Fitting a nanobody to a nucleotidyltransferase domain

How does a binder cover a surface where oily side chains lie right beside charged ones? Burying hydrocarbon is generally favorable, but stripping water from a charge is costly unless a partner replaces it. This site, on a polymerase beta nucleotidyltransferase domain-containing protein from Bacillota, poses that problem.

The target sequence is: MTTQEYLMARKSKDWKFNRVVSNNAFKNVNRIHPLKQKMVAQIVDQAKKDQAVRRIIIFGSSTRYDCDITSDLDICIDWNQDCYDKEGVLKPFTKNMRQTISSVTKGNADVVDYAYLDGTVLKDSVEKGVLVYEHNI

The starting nanobody is: ELQLVESGGGLVQAGGSLTVSCAASGKKFYYYNLGWSRQAPGKERELVAVIVPNGFTRYADTVKGRFTISRDNAKNTLYLQMNSLKPEDTAMYYCAAGQWTFVEFDYWGQGTQVTVSG

Predicted complex (target, then binder):
């Protein structure tokens, strides 16, 4: 990719990345920076197994060309409603999903819960993000 | 990483008021669920108040109506306004932050002492 091609593509909302994982690894693979595709694929694999989450949205630098090796993974989890107890606390069966995210990212994930975003500037960032997993698709 | 440093503790008379603050350093303060916990001598640590990114709050029954948690994302600061203080509020107060639940925290400060006399 030439410098001019990069600059033109960066201005486009339809920017797509090269794949370093299977096209079927997760939804919208080509909208996730190659440096993050393997970790997102592993996170999505866990989500498919335990089905604790409704949606996973990747946002921030992992969806942009300026992502580098030091970039954290900005990830929004939209948990199924039955994952919360009556006190609003995530139930123990979500532990595998939470541990997978921590392990795969080596603690360098910036995780947000979709349930607590309404009325924040953070919601705008998530709405510009990339849907990589949705339950029942 | 998030680092947390509490301040504003001190000695106050029963019925008085005090605000403790928690300064955060590190990235993305506004992502975190934030809370205050306290520990009196010989007792277990007790969750006092939590605030999530959208401003939803929850309080321990022992402090409802007397304490107010708030956050200032522009200043990366968490506050606890404590009114109508009682001797049983005497404790080390800890700032905490977490990404997963509002009762489990990954980052903790070193604490600030609040002592209520009378």
């Amino acid at each position: 990719m030439t410098t001019q091609e990069y600059l033109m593509a960066r201005k486009s909302k339809d920017w797509k990345f090269n794949r370093v994982v299977s096209n079927n690894a997760f939804k919208n693979v080509n909208r996730i920076h190659p440096l993050k595709q393997k970790m997102v694929a592993q996170i999505v694999d866990q989500a498919k197994k335990d089905q604790a989450v409704r949606r996973i949205i990747i946002f921030g630098s992992s969806t942009r060309y300026d992502c580098d090796i030091t970039s954290d993974l900005d990830i929004c989890i939209d948990w199924n409603q039955d994952c919360y107890d009556k006190e609003g606390v995530l139930k123990p069966f979500t532990k595998n999903m939470r541990q997978t995210i921590s392990s795969v990212t080596k603690g360098n994930a910036d995780v947000v819960d979709y349930a607590y975003l309404d009325g924040t500037v953070l919601k705008d960032s998530v709405e510009k993000g990339v849907l990589v997993y949705e339950h029942n698709i | 990483e998030l680092q947390l440093v509490e301040s504003g503790g001190g000695l106050v008379q029963a019925g008085g008021s005090l605000t403790v603050s928690c300064a955060a350093s590190g990235k993305k303060f506004y992502y975190y669920n934030l809370g205050w916990s306290r520990q009196a001598p010989g007792k277990e640590r007790e969750l006092v108040a939590v605030i999530v990114p959208n401003g939803f709050t929850r309080y321990a029954d022992t402090v409802k109506g007397r304490f107010t948690i708030s956050r200032d994302n522009a200043k990366n600061t968490l506050y606890l306004q404590m009114n109508s203080l009682k001797p049983e509020d005497t404790a080390m107060y800890y700032c905490a932050a977490g990404q997963w639940t509002f009762v489990e925290f990954d980052y903790w400060g070193q604490g600030t002492q609040v002592t209520v006399s009378g």

Every structure here, and every gain, loss or tie, is estimated by computation rather than measured. Residues are numbered sequentially along each chain, without an antibody numbering scheme, and CDR1 to CDR3 are the nanobody's binding loops. Each trial mutates the working design, meaning the best nanobody so far.

Trial 1. In CDR2, V52 and N54 both rest against the target's Y116. What happens with V52->Y and N54->L?

Prediction: Computed binding goes down sharply, and the starting nanobody remains the working design. The variant cannot be placed reliably on the target. A bulky ring may crowd this edge, or leucine may be a poor substitute for a polar amide.

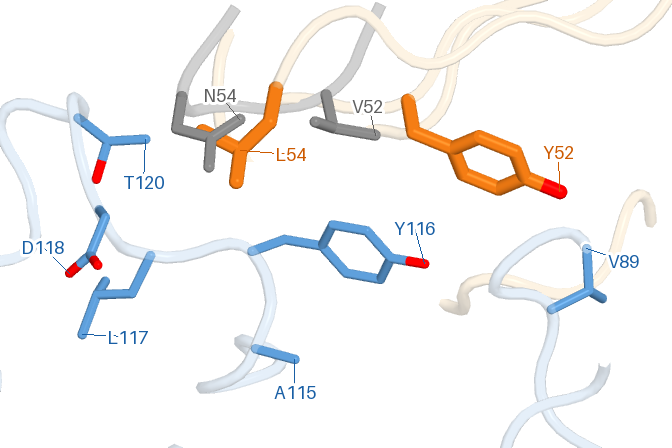
V52->Y and N54->L are shown near target Y116, D118 and T120, with old side chains gray, new ones orange and target residues blue. In every panel, a dashed line is a polar contact in that particular model; only those that persist from model to model count as bonds in the text.

Trial 2. Y30 in CDR1 touches target L122, while F102 in CDR3 lies against target G88 and V89. How do Y30->H and F102->K fare?

Prediction: The pair is predicted to bind worse and is set aside. No dependable model of the complex emerges. Both mutations put more polar groups beside nonpolar target residues, so either could be responsible.

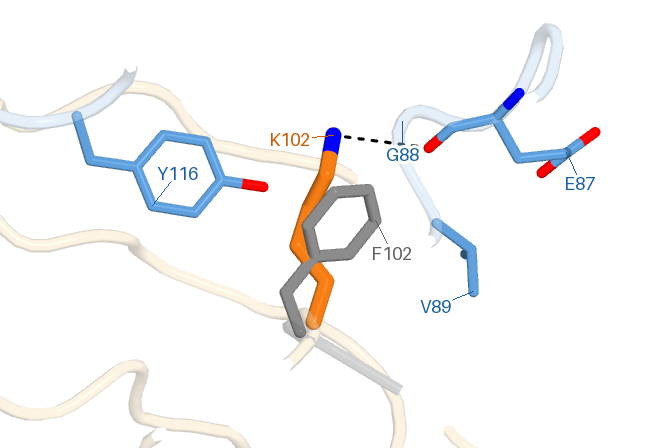
F102->K is shown beside target E87, G88, V89 and Y116.

Trial 3. W100 in CDR3 sits among the target's W79, R98, I101 and V111. What does W100->Y do?

Prediction: This is a better predicted binder, and it becomes the working design. Tyrosine keeps three of those partners and trades target I101 for L90, which the binder's V103 now touches too. The smaller ring may let the loop settle differently while still covering the pocket.

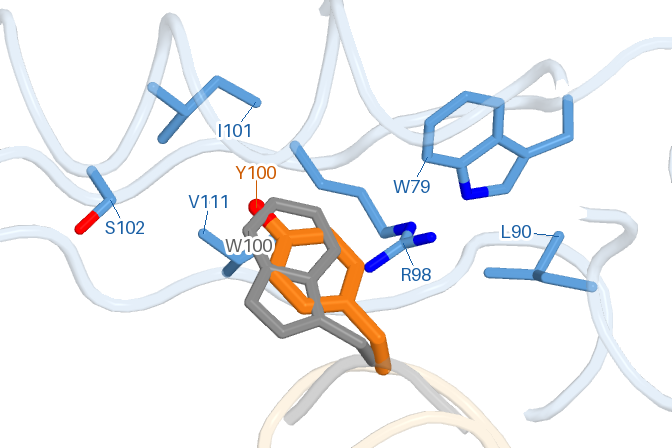
W100->Y is shown among target W79, L90, R98, I101 and V111.

Trial 4. Y31 in CDR1 contacts target F59, D110, V112 and L122 and hydrogen-bonds to target D74. V103 in CDR3 meets target L90 and R98. What follows from enlarging both, with Y31->W and V103->M?

Prediction: The variant is predicted to bind much worse, so neither mutation is kept. W31 touches the same residues without the hydrogen bond, and M103 moves to target V89. The binder's Y100 loses target W79 and L90, and its Q99 loses a hydrogen bond to target A109. The added bulk plausibly displaces CDR3.

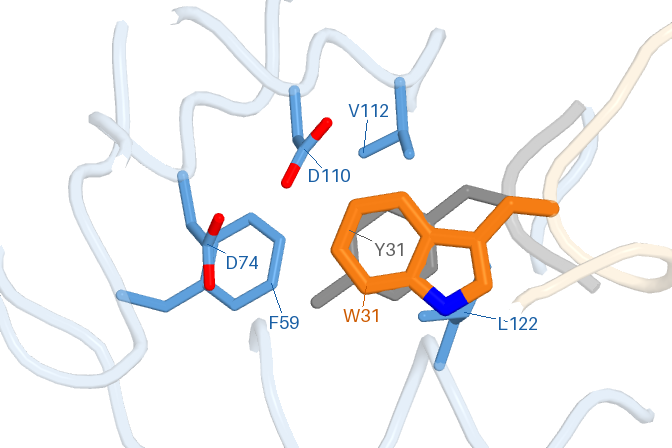
Y31->W is shown with target F59, D74, D110, V112 and L122.

Trial 5. In the working design, F102 leans on target V89. Does replacing its ring, through F102->L, matter?

Prediction: Computed binding is about the same, and F102 stays. Leucine touches target Y116 instead, and the binder's N54 gains a hydrogen bond to that residue's backbone. Meanwhile, the binder's Q99 and V103 lose their respective links to target A109 and L90. These gains and losses may roughly cancel.

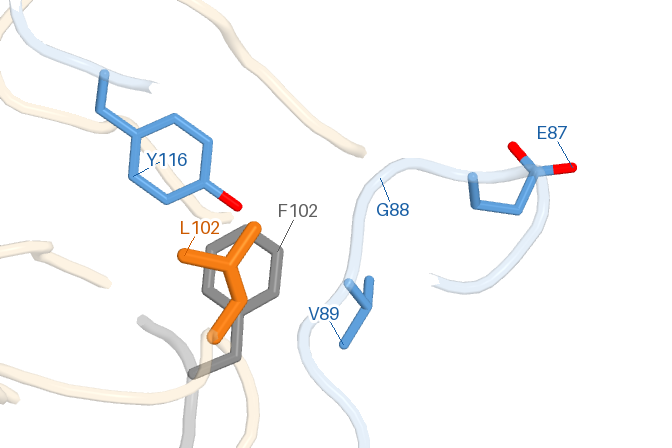
F102->L is shown near target V89 and Y116.

Trial 6. The binder's Y100 nestles against target W79, L90, R98 and V111. What about removing this ring, with Y100->I?

Prediction: The result is a far poorer predicted binder, and tyrosine is retained. The variant's position on the target is uncertain. Isoleucine is hydrophobic, but its short, branched shape probably cannot span the pocket as a flat ring does.

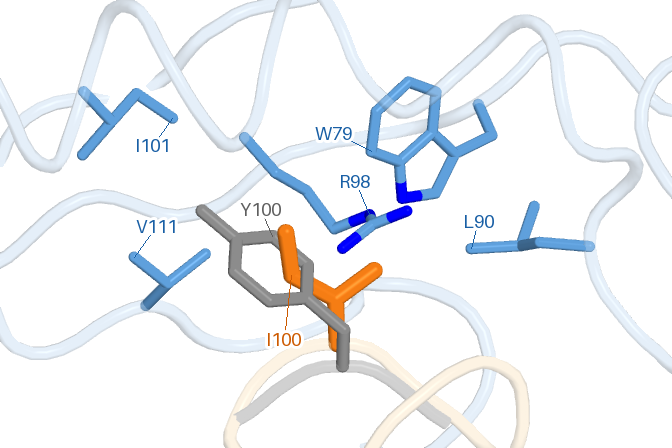
Y100->I is shown among target W79, L90, R98 and V111.

Trial 7. Q99 in CDR3 hydrogen-bonds to the backbone of target A109 and lies along target D110 and V111. How does Q99->V compare?

Prediction: Computed binding goes down steeply, so Q99 stays. There is no trustworthy arrangement to inspect, but valine lacks both glutamine's reach and its hydrogen-bonding tip, which this target strand may require.

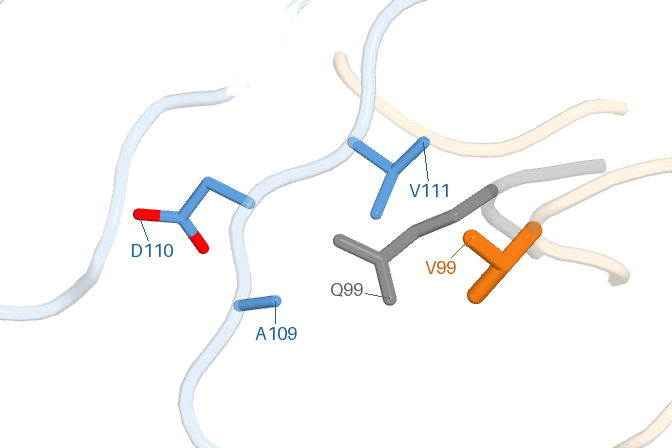
Q99->V is shown beside target A109, D110 and V111.

Trial 8. K27 in CDR1 has no consistent partner, and the binder's F102 touches target V89. What comes of K27->T with F102->V?

Prediction: This variant is predicted to bind worse and is dropped. Neither new residue holds a lasting contact, and CDR3 loses its hydrogen bond to target A109 and its contacts with target L90. Valine may be too short where leucine suffices, although the lost lysine charge could also matter.

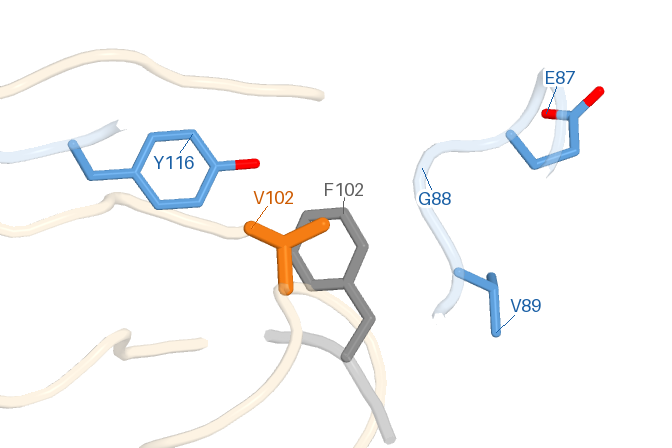
F102->V is shown near target G88, V89 and Y116.

Trial 9. The binder's Y31 covers the patch around target F59, V112 and L122, while its N54 touches target Y116 and shares a backbone-to-backbone hydrogen bond with it. What should we expect from Y31->K and N54->W?

Prediction: They make a much poorer predicted binder, and the working design stands. The modelling leaves the variant's placement unresolved. Despite nearby aspartates, lysine may be costly to bury in that oily patch, and tryptophan may crowd CDR2.

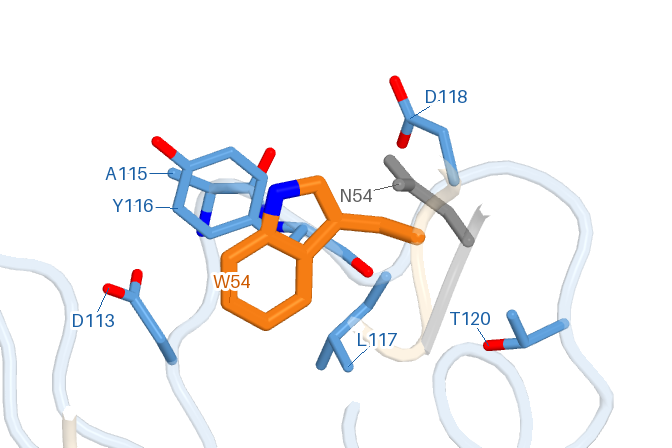
N54->W is shown near target Y116, D118 and T120, with the variant overlaid on the earlier design's pose.

Trial 10. K28 in CDR1 forms salt bridges with target D74 and D110. R58 in CDR2 lies against target E87, pairing with its charge and hydrogen-bonding to its backbone. Where do K28->R and R58->S lead?

Prediction: Computed binding goes down, and neither is carried forward. R28 preserves both salt bridges, whereas S58 only grazes target E87. Losing that charge pair is the likelier cause, though it is not tested alone.

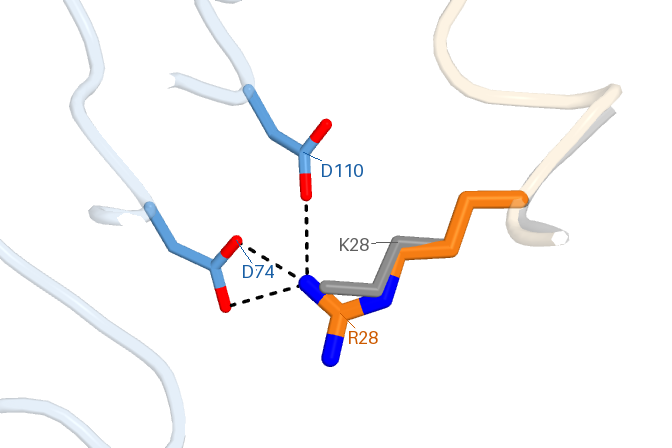
K28->R is shown with target D74 and D110.

Trial 11. P53 in CDR2 hardly reaches target Y116 and T120, and the binder's R58 engages target E87. What is the effect of P53->I with R58->K?

Prediction: The variant is predicted to bind better, and both mutations enter the working design. I53 rests on target T120. K58 keeps the salt bridge without arginine's other contacts, and the binder's N54 loses its backbone hydrogen bond to target Y116. New packing with the charge preserved may outweigh those losses, but the credit belongs to the pair.

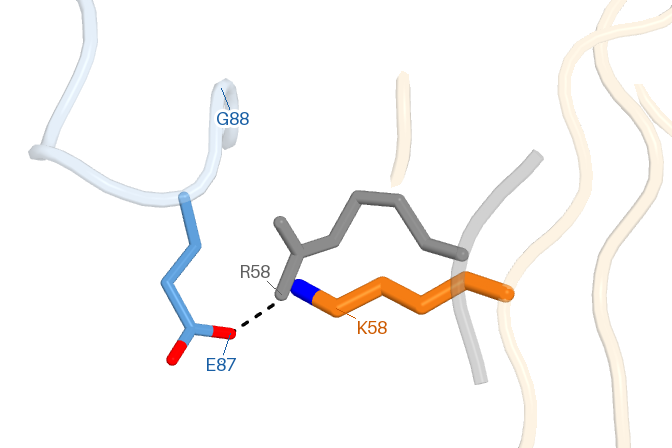
R58->K is shown beside target E87 and G88.

Trial 12. The binder's Y31 still spans target F59, D74, D110, V112 and L122, and its I53 meets target T120. How do Y31->T and I53->P turn out?

Prediction: Computed binding goes down a long way, so Y31 and I53 remain. T31 retains only target L122, and proline again just brushes its neighbors. The binder's Y100 also gives up target L90 to T101. Thinner packing in two loops is a reasonable explanation.

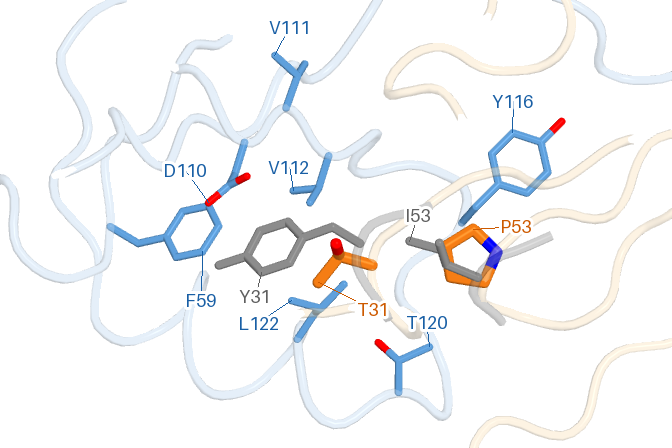
Y31->T and I53->P are shown with target F59, V112, Y116, T120 and L122.

Trial 13. In CDR3, Y100 occupies the pocket of target W79, L90, R98 and V111, and T101 touches target Y116. What do Y100->N and T101->V bring?

Prediction: This pair is predicted to bind far worse and is discarded. V101 keeps its partner, but N100 reaches only target R98, and the hydrogen bond to target A109 disappears. A small polar amide probably leaves the pocket underfilled.

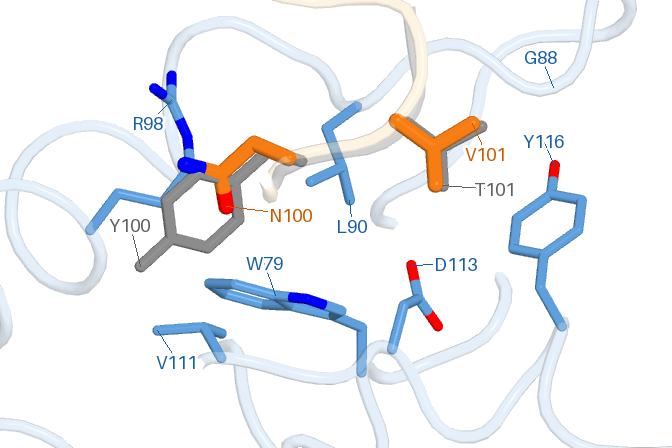
Y100->N and T101->V are shown with target W79, L90, R98, V111 and Y116.

Trial 14. The binder's Q99 bonds to the backbone of target A109, and E104 in CDR3 forms a salt bridge with target R98. What changes with Q99->K and E104->D?

Prediction: Computed binding holds roughly level, leaving the working design as it is. K99 hydrogen-bonds to the backbones of target G107 and A109, and D104 keeps the salt bridge. Each seems able to do its predecessor's job, since lysine is another long hydrogen-bond donor and aspartate another acid.

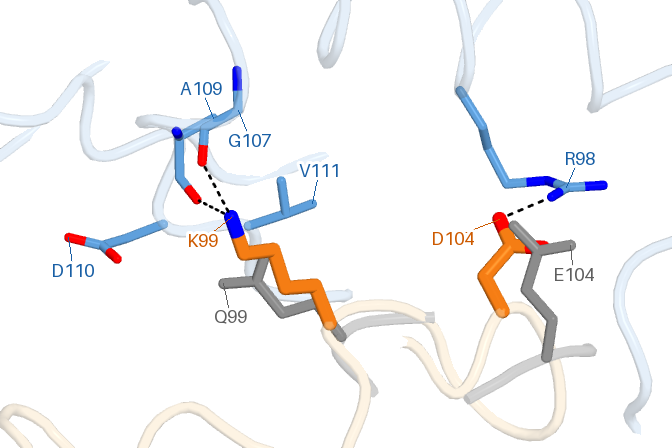
Q99->K and E104->D are shown with target R98, G107, A109 and V111.

Trial 15. The binder's Y31 sits in the patch around target F59 and hydrogen-bonds to target D74, while its Y100 contacts target W79, L90, R98 and V111. What results from Y31->F with Y100->W?

Prediction: Computed binding goes up, and this becomes the working design. F31 loses the hydrogen bond but keeps its other contacts and adds target V111. W100 exchanges target L90 for I101, and the binder's K27 gains a hydrogen bond to the backbone of target G107. Since trial 3 favors tyrosine at 100, phenylalanine may drive the gain, or the preferred ring may depend on the rest of the interface.

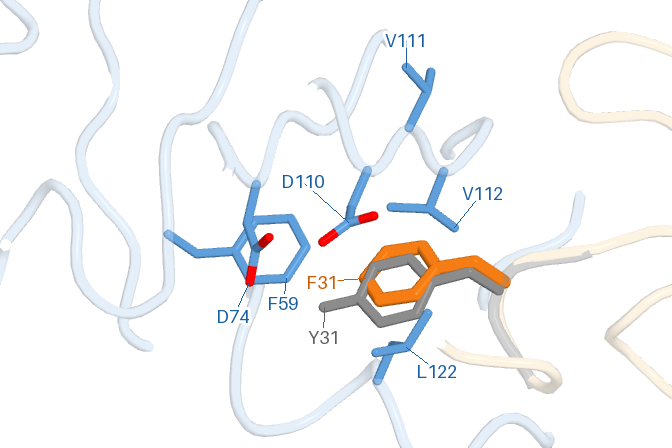
Y31->F is shown among target F59, D74, V111, V112 and L122.

Trial 16. The binder's Q99 contacts target A109 and V111, and its W100 lies among target W79, R98, I101 and V111. How do Q99->V and W100->I behave together?

Prediction: The variant is a much poorer predicted binder and is not adopted. V99 still touches target V111 but loses the hydrogen bond, and I100 meets only target R98. The binder's K28 also loses its salt bridge to target D110. In line with trials 6 and 7, these side chains appear too short.

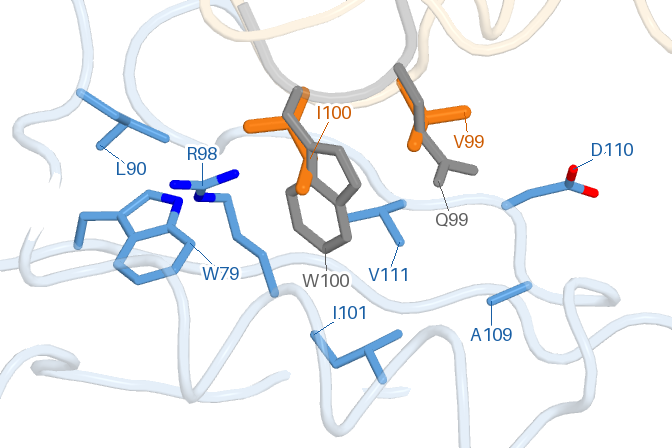
Q99->V and W100->I are shown with target W79, R98, I101, A109 and V111.

The best design overall comes from trial 15. It differs from the start by Y31->F, P53->I and R58->K, is predicted to bind far better, and has a confidently modelled interface.

Its sequence is: ELQLVESGGGLVQAGGSLTVSCAASGKKFYFYNLGWSRQAPGKERELVAVIVINGFTKYADTVKGRFTISRDNAKNTLYLQMNSLKPEDTAMYYCAAGQWTFVEFDYWGQGTQVTVSG

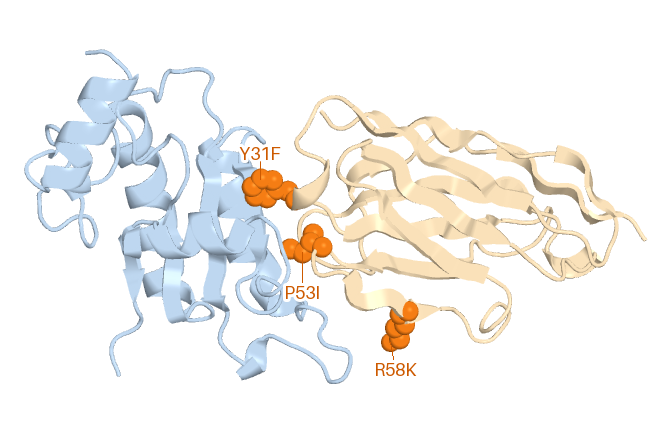
The whole final complex shows the target in pale blue and the binder in pale orange, with side chains that differ from the start as orange spheres.

What, then, does this target want? The predictions favor two aromatic anchors on the binder: phenylalanine or tyrosine at 31, against target F59, V112 and L122, and tryptophan or tyrosine at 100, among target W79, R98 and V111. They also favor a long hydrogen-bond donor at binder position 99, reaching the backbone of target A109.

Around these, the favored designs match charges, with positive residues at 28 for target D74 and D110 and at 58 for target E87, and an acid at 104 for target R98. Isoleucine at binder position 53 and phenylalanine or leucine at 102 supply further packing. Several of these preferences rest on paired mutations and remain tentative.

The clearest things to avoid are short, nonaromatic side chains at binder position 100 and valine at 99. With less certainty, the predictions also disfavor a small, charged or oversized residue at 31, bulky hydrophobic replacements at 52 and 54, and loss of the charge at 58.